# A nanobody against the allosteric domain of LeuA

The starting design is a 124-residue nanobody, modelled against a largely helical surface of its target, the allosteric (dimerisation) domain of a Chitinophagaceae 2-isopropylmalate synthase, LeuA. Every structure here, and every gain, loss or tie, comes from computation rather than measurement.

Target: MKNSYLMHIDEQTTQGIPLEDISFLSSFKANLLEELLEEISVVEVTLSNPGSNEVAALIKVGAQSGEYTGYSVAIRWEAAIAKAFESIRYHIDLIANSPVKENIN

Starting nanobody: QVQLQESGGGLVQAGGSLRLSCAASGRGIGLLDMGWFRQAPGKEREFVAAVSGNGDSTYYADSVKGRFTISRDNAKNTVFLQMNSLKPEDTAVYYCAGGFFNDYSNPEEGMDYWGKGTQVTVSS

Backbone model:
């Protein structure tokens, strides 16, 4: 995948899952985040227990505004990654919809 | 960036058959989990059928098991729903969707992309 950001996948945690498949899914979800984040520079993907029925995914996204971390556990490795990205999106949506700090008197 | 377009809907008599197609454009669907959902007027959208990204697993709502078959052709970026033994209760707008679901207890949760729908009307 040729994007404006670097994709880092921890090869020691993939356990036989093709790196191209992890990259495809992760880029699919990361590109959706570009609707909310400017200048994504790096996406890091870590899987734990990818051959089990309790897969954890840790996603770190570096952007102009800072670093974002998403974490999820799922039955499938595909879902774990996708849900970890969605947790980042959910967090960003909460911040964007929060009222500007203002005292009500 | 996947765009989904359903086709094959129409009017059919009870007991009849229809085959729905969902053509994808833009990015390929090779790893996407794909599903069919339906919505009757005034009701909530409900799950119909799904197929995993690698094609190994298919899943069906109880109301359609044995009558409907989902399949995919990744070379053509197309998903199909073969609907047999149709009943008036199957009347709805049918939507194709794509994403990554965790399990089948809430498959809609994982769907990022949705088609515009195709109307299926089953007359008695």
């Amino acid at each position: 995948m040729k994007n404006s950001y670097l994709m880092h996948i921890d090869e020691q945690t993939t356990q036989g899952i093709p790196l191209e498949d992890i990259s495809f899914l992760s880029s699919f979800k990361a590109n959706l985040l570009e609707e909310l984040l400017e200048e994504i520079s790096v996406v890091e993907v870590t899987l734990s227990n990818p051959g089990s029925n309790e897969v954890a995914a840790l996603i770190k996204v570096g952007a102009q505004s800072g670093e974002y971390t998403g974490y999820s556990v799922a039955i499938r490795w595909e879902a774990a990654i996708a849900k970890a990205f969605e947790s980042i999106r959910y967090h960003i949506d909460l911040i964007a919809n929060s009222p500007v700090k203002e005292n009500i008197n | 960036q996947v765009q989904l377009q359903e086709s094959g809907g129409g009017l059919v008599q009870a007991g009849g058959s229809l085959r729905l197609s969902c053509a994808a454009s833009g990015r390929g669907i090779g790893l996407l989990d794909m599903g069919w959902f339906r919505q009757a007027p005034g009701k909530e959208r409900e799950f119909v059928a799904a197929v995993s990204g690698n094609g190994d697993s298919t899943y069906y709502a109880d109301s359609v098991k044995g009558r409907f078959t989902i399949s995919r052709d990744n070379a053509k970026n197309t998903v199909f729903l073969q609907m047999n033994s149709l009943k008036p209760e199957d009347t709805a707008v049918y939507y194709c969707a794509g994403g990554f679901f965790n399990d089948y207890s809430n498959p809609e949760e994982g769907m990022d992309y949705w088609g515009k729908g195709t109307q299926v009307t089953v007359s008695s």

Residues are numbered sequentially along each chain, with no antibody numbering scheme. The binder's V2, R27, L32, F100 and Y113 gather around the target's F28, while binder L31 lies against target D21 and F24. Salt bridges join binder D33 to target R76 and binder D112 to target K29. Mutations are always in the binder, and each variant is built on and compared with the baseline, the best design so far.

## CDR3 and CDR1 around K29, F28 and R76

With D112K, the complex is predicted to form far less readily. In CDR3, D112 pairs with target K29 and rests against target L32, though it also sits near the like-charged E86. With lysine there, the nanobody has no reliable placement. Facing K29 with another positive charge probably costs more than any relief near E86.

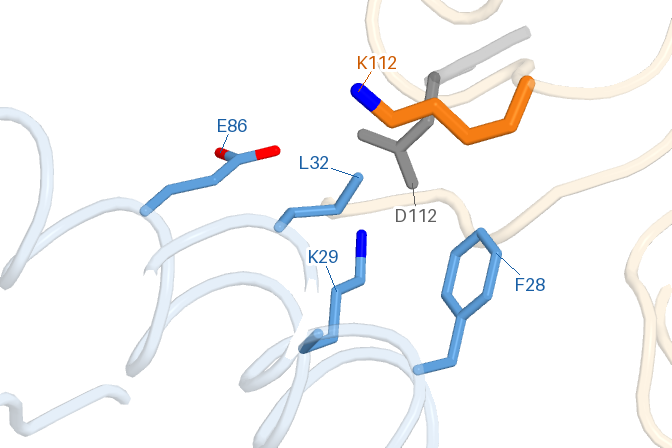
D112K beside target F28, K29, L32 and E86, with the old side chain gray, the new one orange and the target's residues blue. These views use one predicted model apiece and draw its polar contacts as dashes; the text follows the consensus of the predictions, so the two can differ.

Set against the baseline, G28Y+F101Y is far inferior in predicted binding. Binder G28 in CDR1 only grazes target F24, and F101 in CDR3 hydrogen-bonds to target R76 through its backbone. The variant finds no convincing binding position. Either the new ring or the new hydroxyl could be responsible.

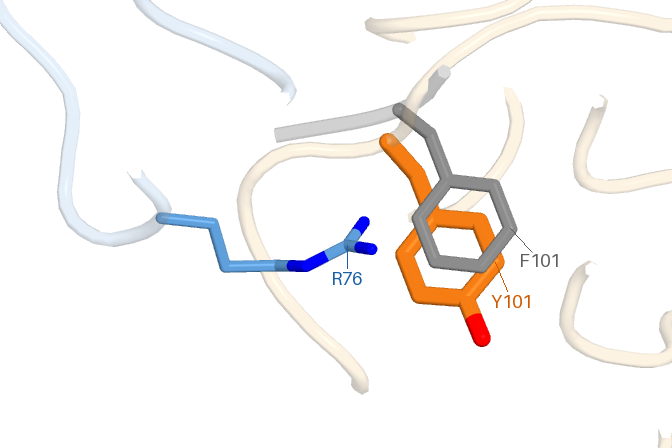
F101Y next to target R76.

F100T is worth a look, because it improves predicted binding. The CDR3 phenylalanine lies against target L25, F28 and A82. Threonine keeps A82, touches E78 and hydrogen-bonds to K29, while the binder's Q1 comes to rest on target F28. A small polar side chain seems to suit a spot flanked by charges, even at the price of hydrophobic contact. F100T joins the baseline.

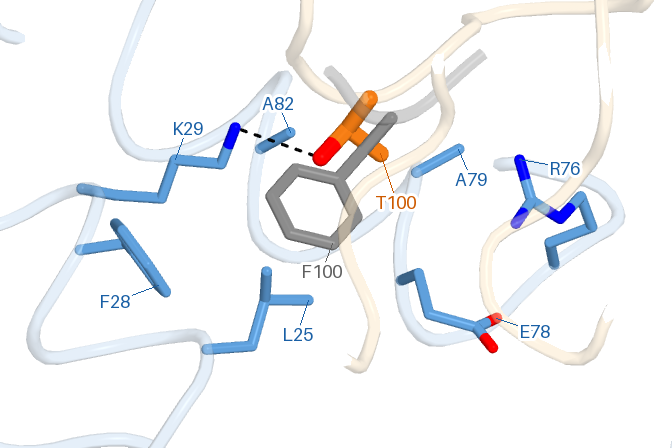
F100T among target L25, F28, K29, E78 and A82.

The expected effect of D33L on affinity is strongly detrimental. D33, in CDR1, forms a salt bridge with target R76, and with leucine in its place the model cannot settle on a complex. Leucine is similar in size but offers nothing to the arginine's charge, which suggests that this pairing helps position the nanobody.

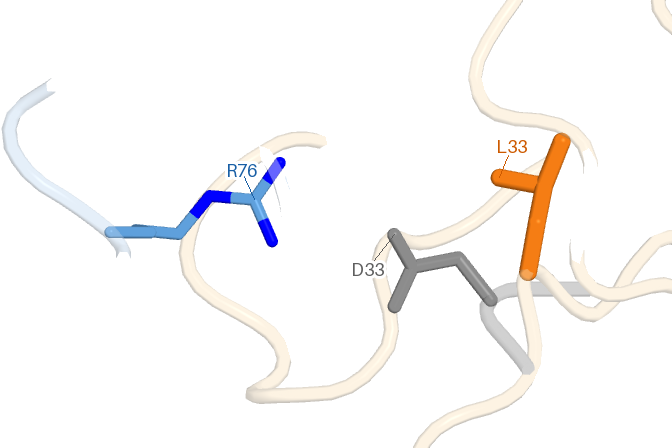
D33L facing target R76.

After R27W, the modelled complex forms much less readily. R27 in CDR1 hydrogen-bonds to target S27 and leans on F28. Tryptophan touches S27, F28 and N31 but drops the hydrogen bond, and binder Q1 loses its hold on target F28 and N31, including a bond to the F28 backbone. The bulky ring may be crowding out the nanobody's own N-terminus.

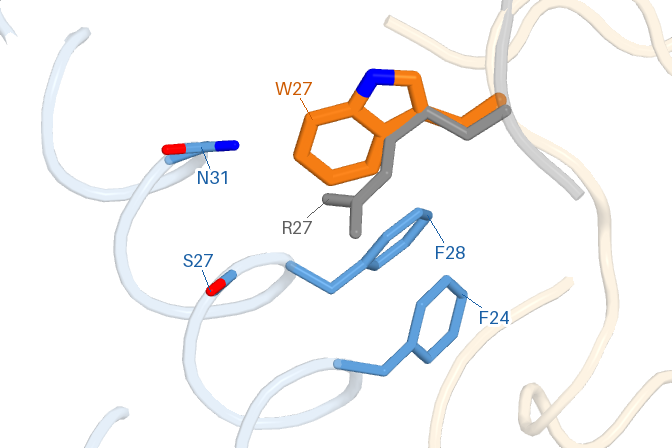
R27W with target F24, S27, F28 and N31.

The D112F variant compares very poorly with the baseline in computed binding. An aromatic ring might seem a good neighbour for target L32, but it cannot replace the aspartate's salt bridge to K29, and no dependable arrangement emerges. Removing the negative charge appears to be harmful even when no positive one is added.

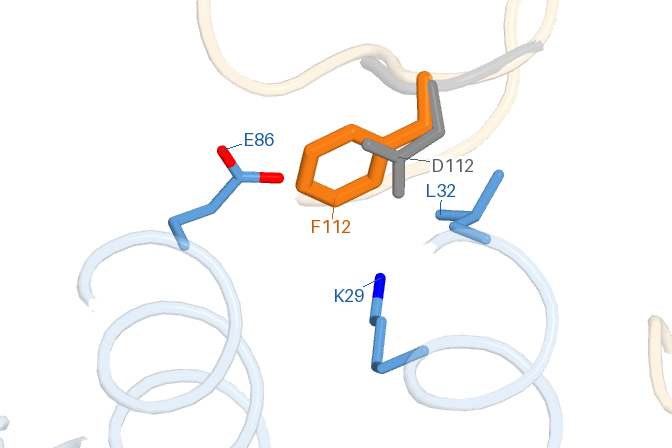
D112F near target K29, L32 and E86, with the variant laid onto the earlier design's pose.

## The middle of CDR3, by A82 and K83

N102L raises the predicted affinity. In the current baseline, binder N102 lies against target K83 without hydrogen-bonding to it. Leucine keeps that contact and adds A82. An alanine methyl group and the hydrocarbon stem of a lysine make a small greasy patch, which plausibly favors leucine over an amide. N102L is carried forward.

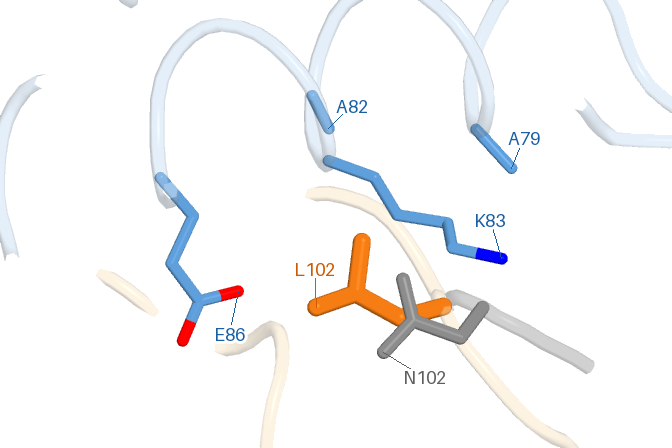
N102L beside target A79, A82, K83 and E86.

For F101A+S105G, the computed effect on affinity is a large loss. Binder F101 now only skims target R76 and A79, and S105 has no lasting contact, yet the variant cannot be placed with confidence. The contacts do not explain this. Trimming a ring and adding a glycine could each loosen CDR3.

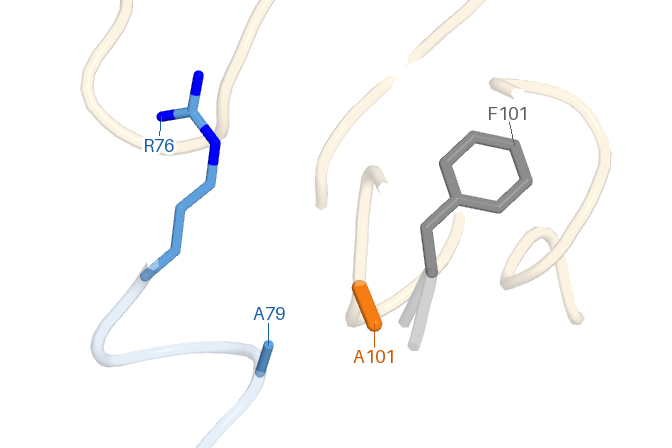
F101A near target R76 and A79.

## CDR1 along F24 and F28

Upon L31I+L32M, the complex is expected to form less readily. In the binder, I31 keeps the leucine's contacts with target D21 and F24 and adds W77, while M32 meets target F28 just as the leucine does. Nothing in these contacts accounts for the decline, and neither mutation can be singled out. Touching more of the target does not guarantee a better design.

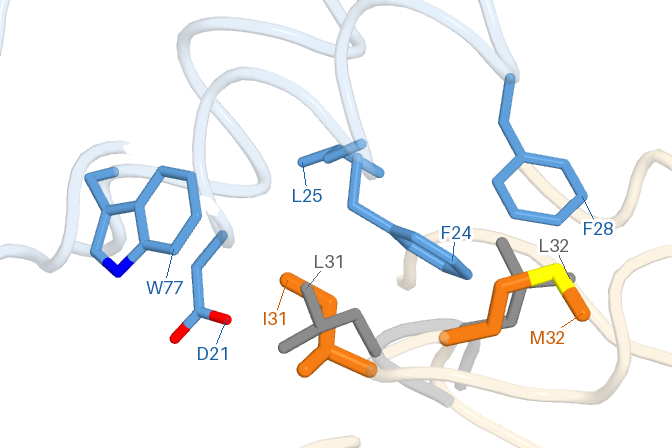
L31I and L32M against target D21, F24, L25, F28 and W77.

Next to the baseline, G28R+G30S is predicted to be the weaker binder. Both CDR1 glycines brush target F24, and G28 also brushes F28. Arginine makes the same faint contacts, and serine makes no steady one. The side chains gain nothing, and the loop may miss the backbone freedom of one or both glycines.

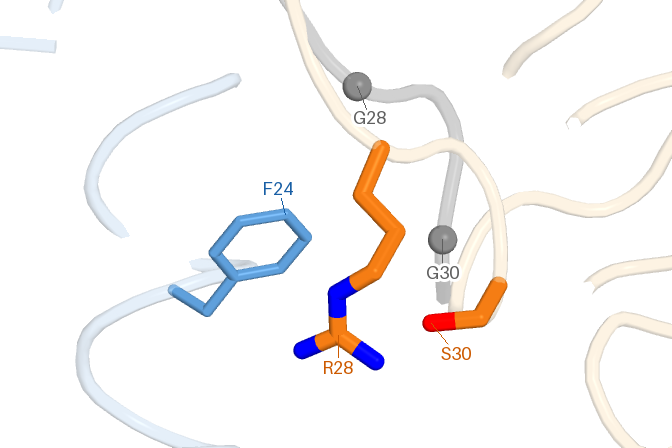
G28R and G30S near target F24.

## The K83 patch and the S27 edge

L102D sharply impairs modelled binding. Binder L102 covers target A82 and K83, whereas aspartate touches A79 and K83 and forms a salt bridge with the latter. Meanwhile, binder T100 loses its hydrogen bond to target K29. An exposed salt bridge may be poor compensation for that bond and the hydrophobic cover. This fits leucine's earlier advantage over asparagine.

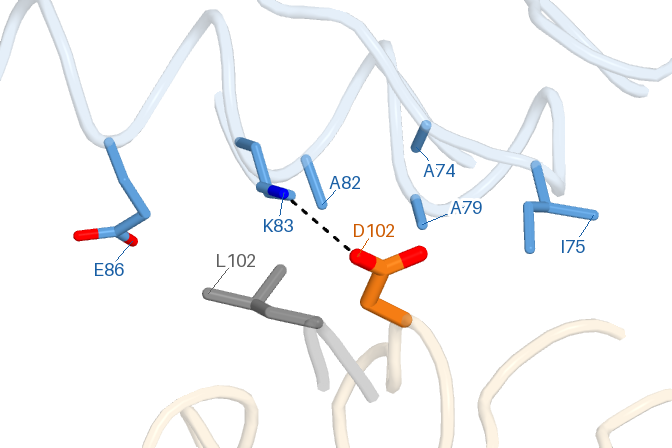
L102D among target A79, A82, K83 and E86.

The predicted effect of R27P on affinity is severely detrimental. The arginine's hydrogen bond to target S27 and its contact with F28 both disappear, and proline touches only target M1. It may also constrain CDR1. With tryptophan faring poorly too, the position seems to call for a long, flexible hydrogen-bond donor.

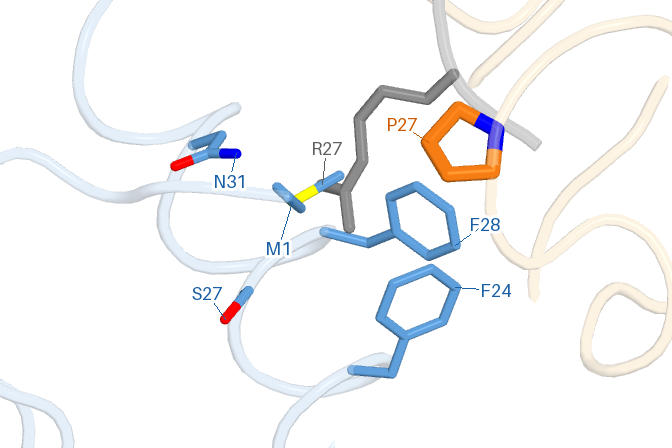
R27P with target M1, F24, S27, F28 and N31.

## CDR2 and the neighbourhood of R76

With S52E+F101L, the complex is predicted to form more readily. S52 in CDR2 has no steady contact, but glutamate reaches target R76 and forms a salt bridge, joining binder D33 there. Binder N54 also gains a hydrogen bond to target E78. L101 skims target R76 and A79 much as phenylalanine does. The new charge pair is a tempting explanation, although neither mutation is tested alone. Both enter the baseline.

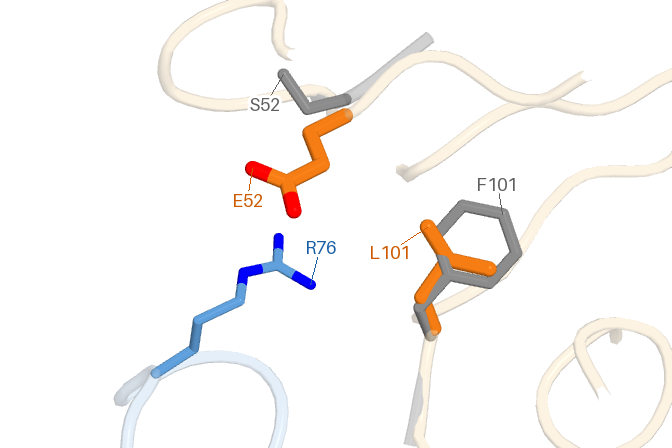
S52E and F101L around target R76.

## Around the rim, from L32 to E78

Measured only by prediction, the binding of Y113V is about the same as the baseline's. At the end of CDR3, tyrosine touches target F28 and L32, while valine keeps only F28. Elsewhere, the binder's R27 trades target F28 for F24, and its Q1 leaves target N31. Binder L31 picks up target W77, and binder L32 picks up F24. These shifts may cancel out, and Y113 stays.

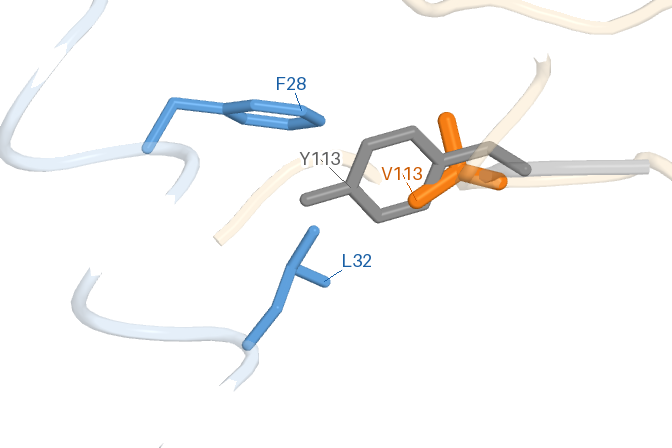
Y113V beside target F28 and L32.

N54P makes no clear difference to computed binding. The CDR2 asparagine hydrogen-bonds to target E78, which proline only just reaches. That bond therefore looks dispensable, perhaps because water can satisfy both partners about as well. The baseline keeps N54.

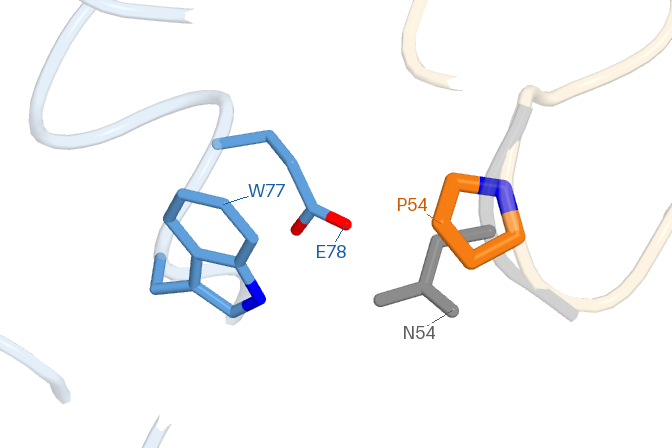
N54P near target W77 and E78.

## CDR3 at K29, CDR1 at F24 and R76

No real effect on affinity is expected from D112E. Glutamate preserves the salt bridge to target K29 and the contact with target L32, and its longer chain also lies along K29. Given the lysine and phenylalanine results, charge seems to matter more here than exact length. D112 remains in the baseline.

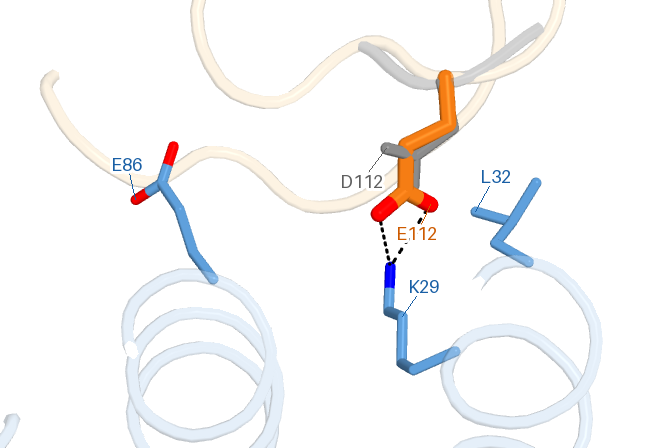
D112E with target K29, L32 and E86.

Upon G99E, the complex is predicted to form far less readily. G99 in CDR3 sits just within reach of target K29, so an acid might be expected to pair with it. Instead, the model loses any clear binding position. There may be no room for a side chain, or the loop may depend on a glycine backbone.

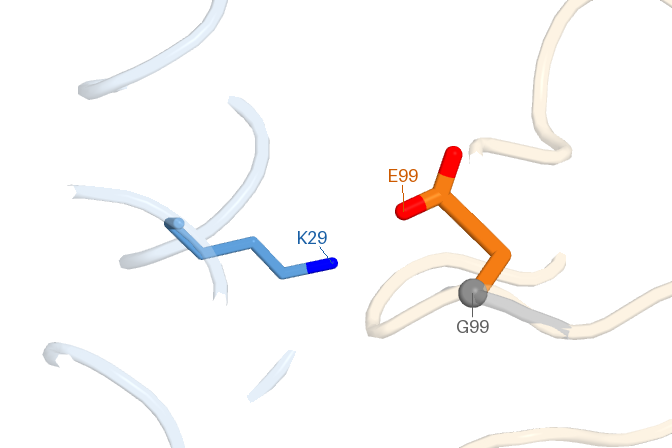
G99E near target K29, with the variant laid onto the earlier design's pose.

Against the baseline, D112V is much inferior in modelled binding. Valine keeps the contact with target L32 but loses the K29 salt bridge. Binder Q1 also loses its bond to the target F28 backbone, and Y113 slips off target L32. New hydrogen bonds from binder L101 and Y104 to target R76 do not appear to compensate. Of the residues tried at 112, only the acids hold up.

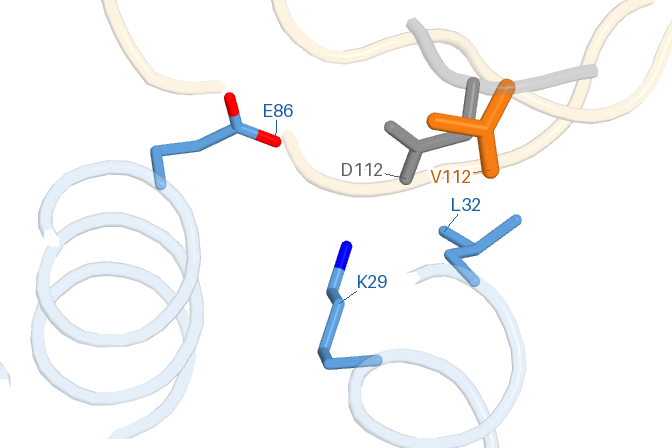
D112V beside target K29, L32 and E86.

G28W+D33S greatly weakens predicted binding. The pair puts a large ring where binder G28 grazes target F24 and F28, and removes the salt bridge from D33 to target R76. No trustworthy complex results, even with binder E52 available to R76. The loss of D33 could be enough, judging by D33L, but the tryptophan may contribute too.

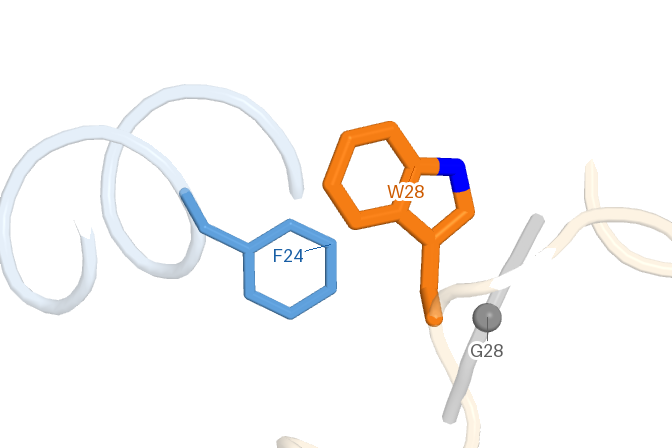
G28W next to target F24.

## What this target wants

The best design overall carries S52E, F100T, F101L and N102L, and is predicted to bind far better than the start, with a confidently modelled interface.

Final nanobody: QVQLQESGGGLVQAGGSLRLSCAASGRGIGLLDMGWFRQAPGKEREFVAAVEGNGDSTYYADSVKGRFTISRDNAKNTVFLQMNSLKPEDTAVYYCAGGTLLDYSNPEEGMDYWGKGTQVTVSS

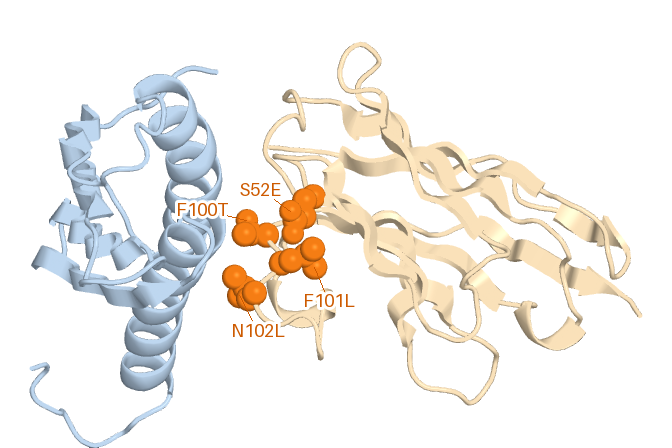
The whole final complex, with the target pale blue, the binder pale orange and the side chains that differ from the start as orange spheres.

The predictions favor acids facing the target's R76 and K29. That means keeping binder D33 and either aspartate or glutamate at 112. E52 gives R76 another partner, though its benefit is seen only together with F101L. In CDR3, the models prefer small, polar threonine at 100, bonding to target K29, and hydrophobic leucine at 102, against target K83 and the nearby alanines.

Target F28 is the centre of the nonpolar contact, surrounded by the binder's Q1, V2, R27, L32 and Y113, with binder L31 alongside on target F24. Arginine is favored at 27, where it also hydrogen-bonds to the target. Positions 54 and 113 look more forgiving, accepting proline and valine respectively.

The computed results argue against replacing the acids at 33 and 112 with uncharged residues, reversing the charge at 112, and putting tryptophan or proline at 27. They also discourage acids at 99 and 102, despite the lysines within reach. The CDR1 glycines are best left alone, with the caveat that they are only ever changed alongside another mutation.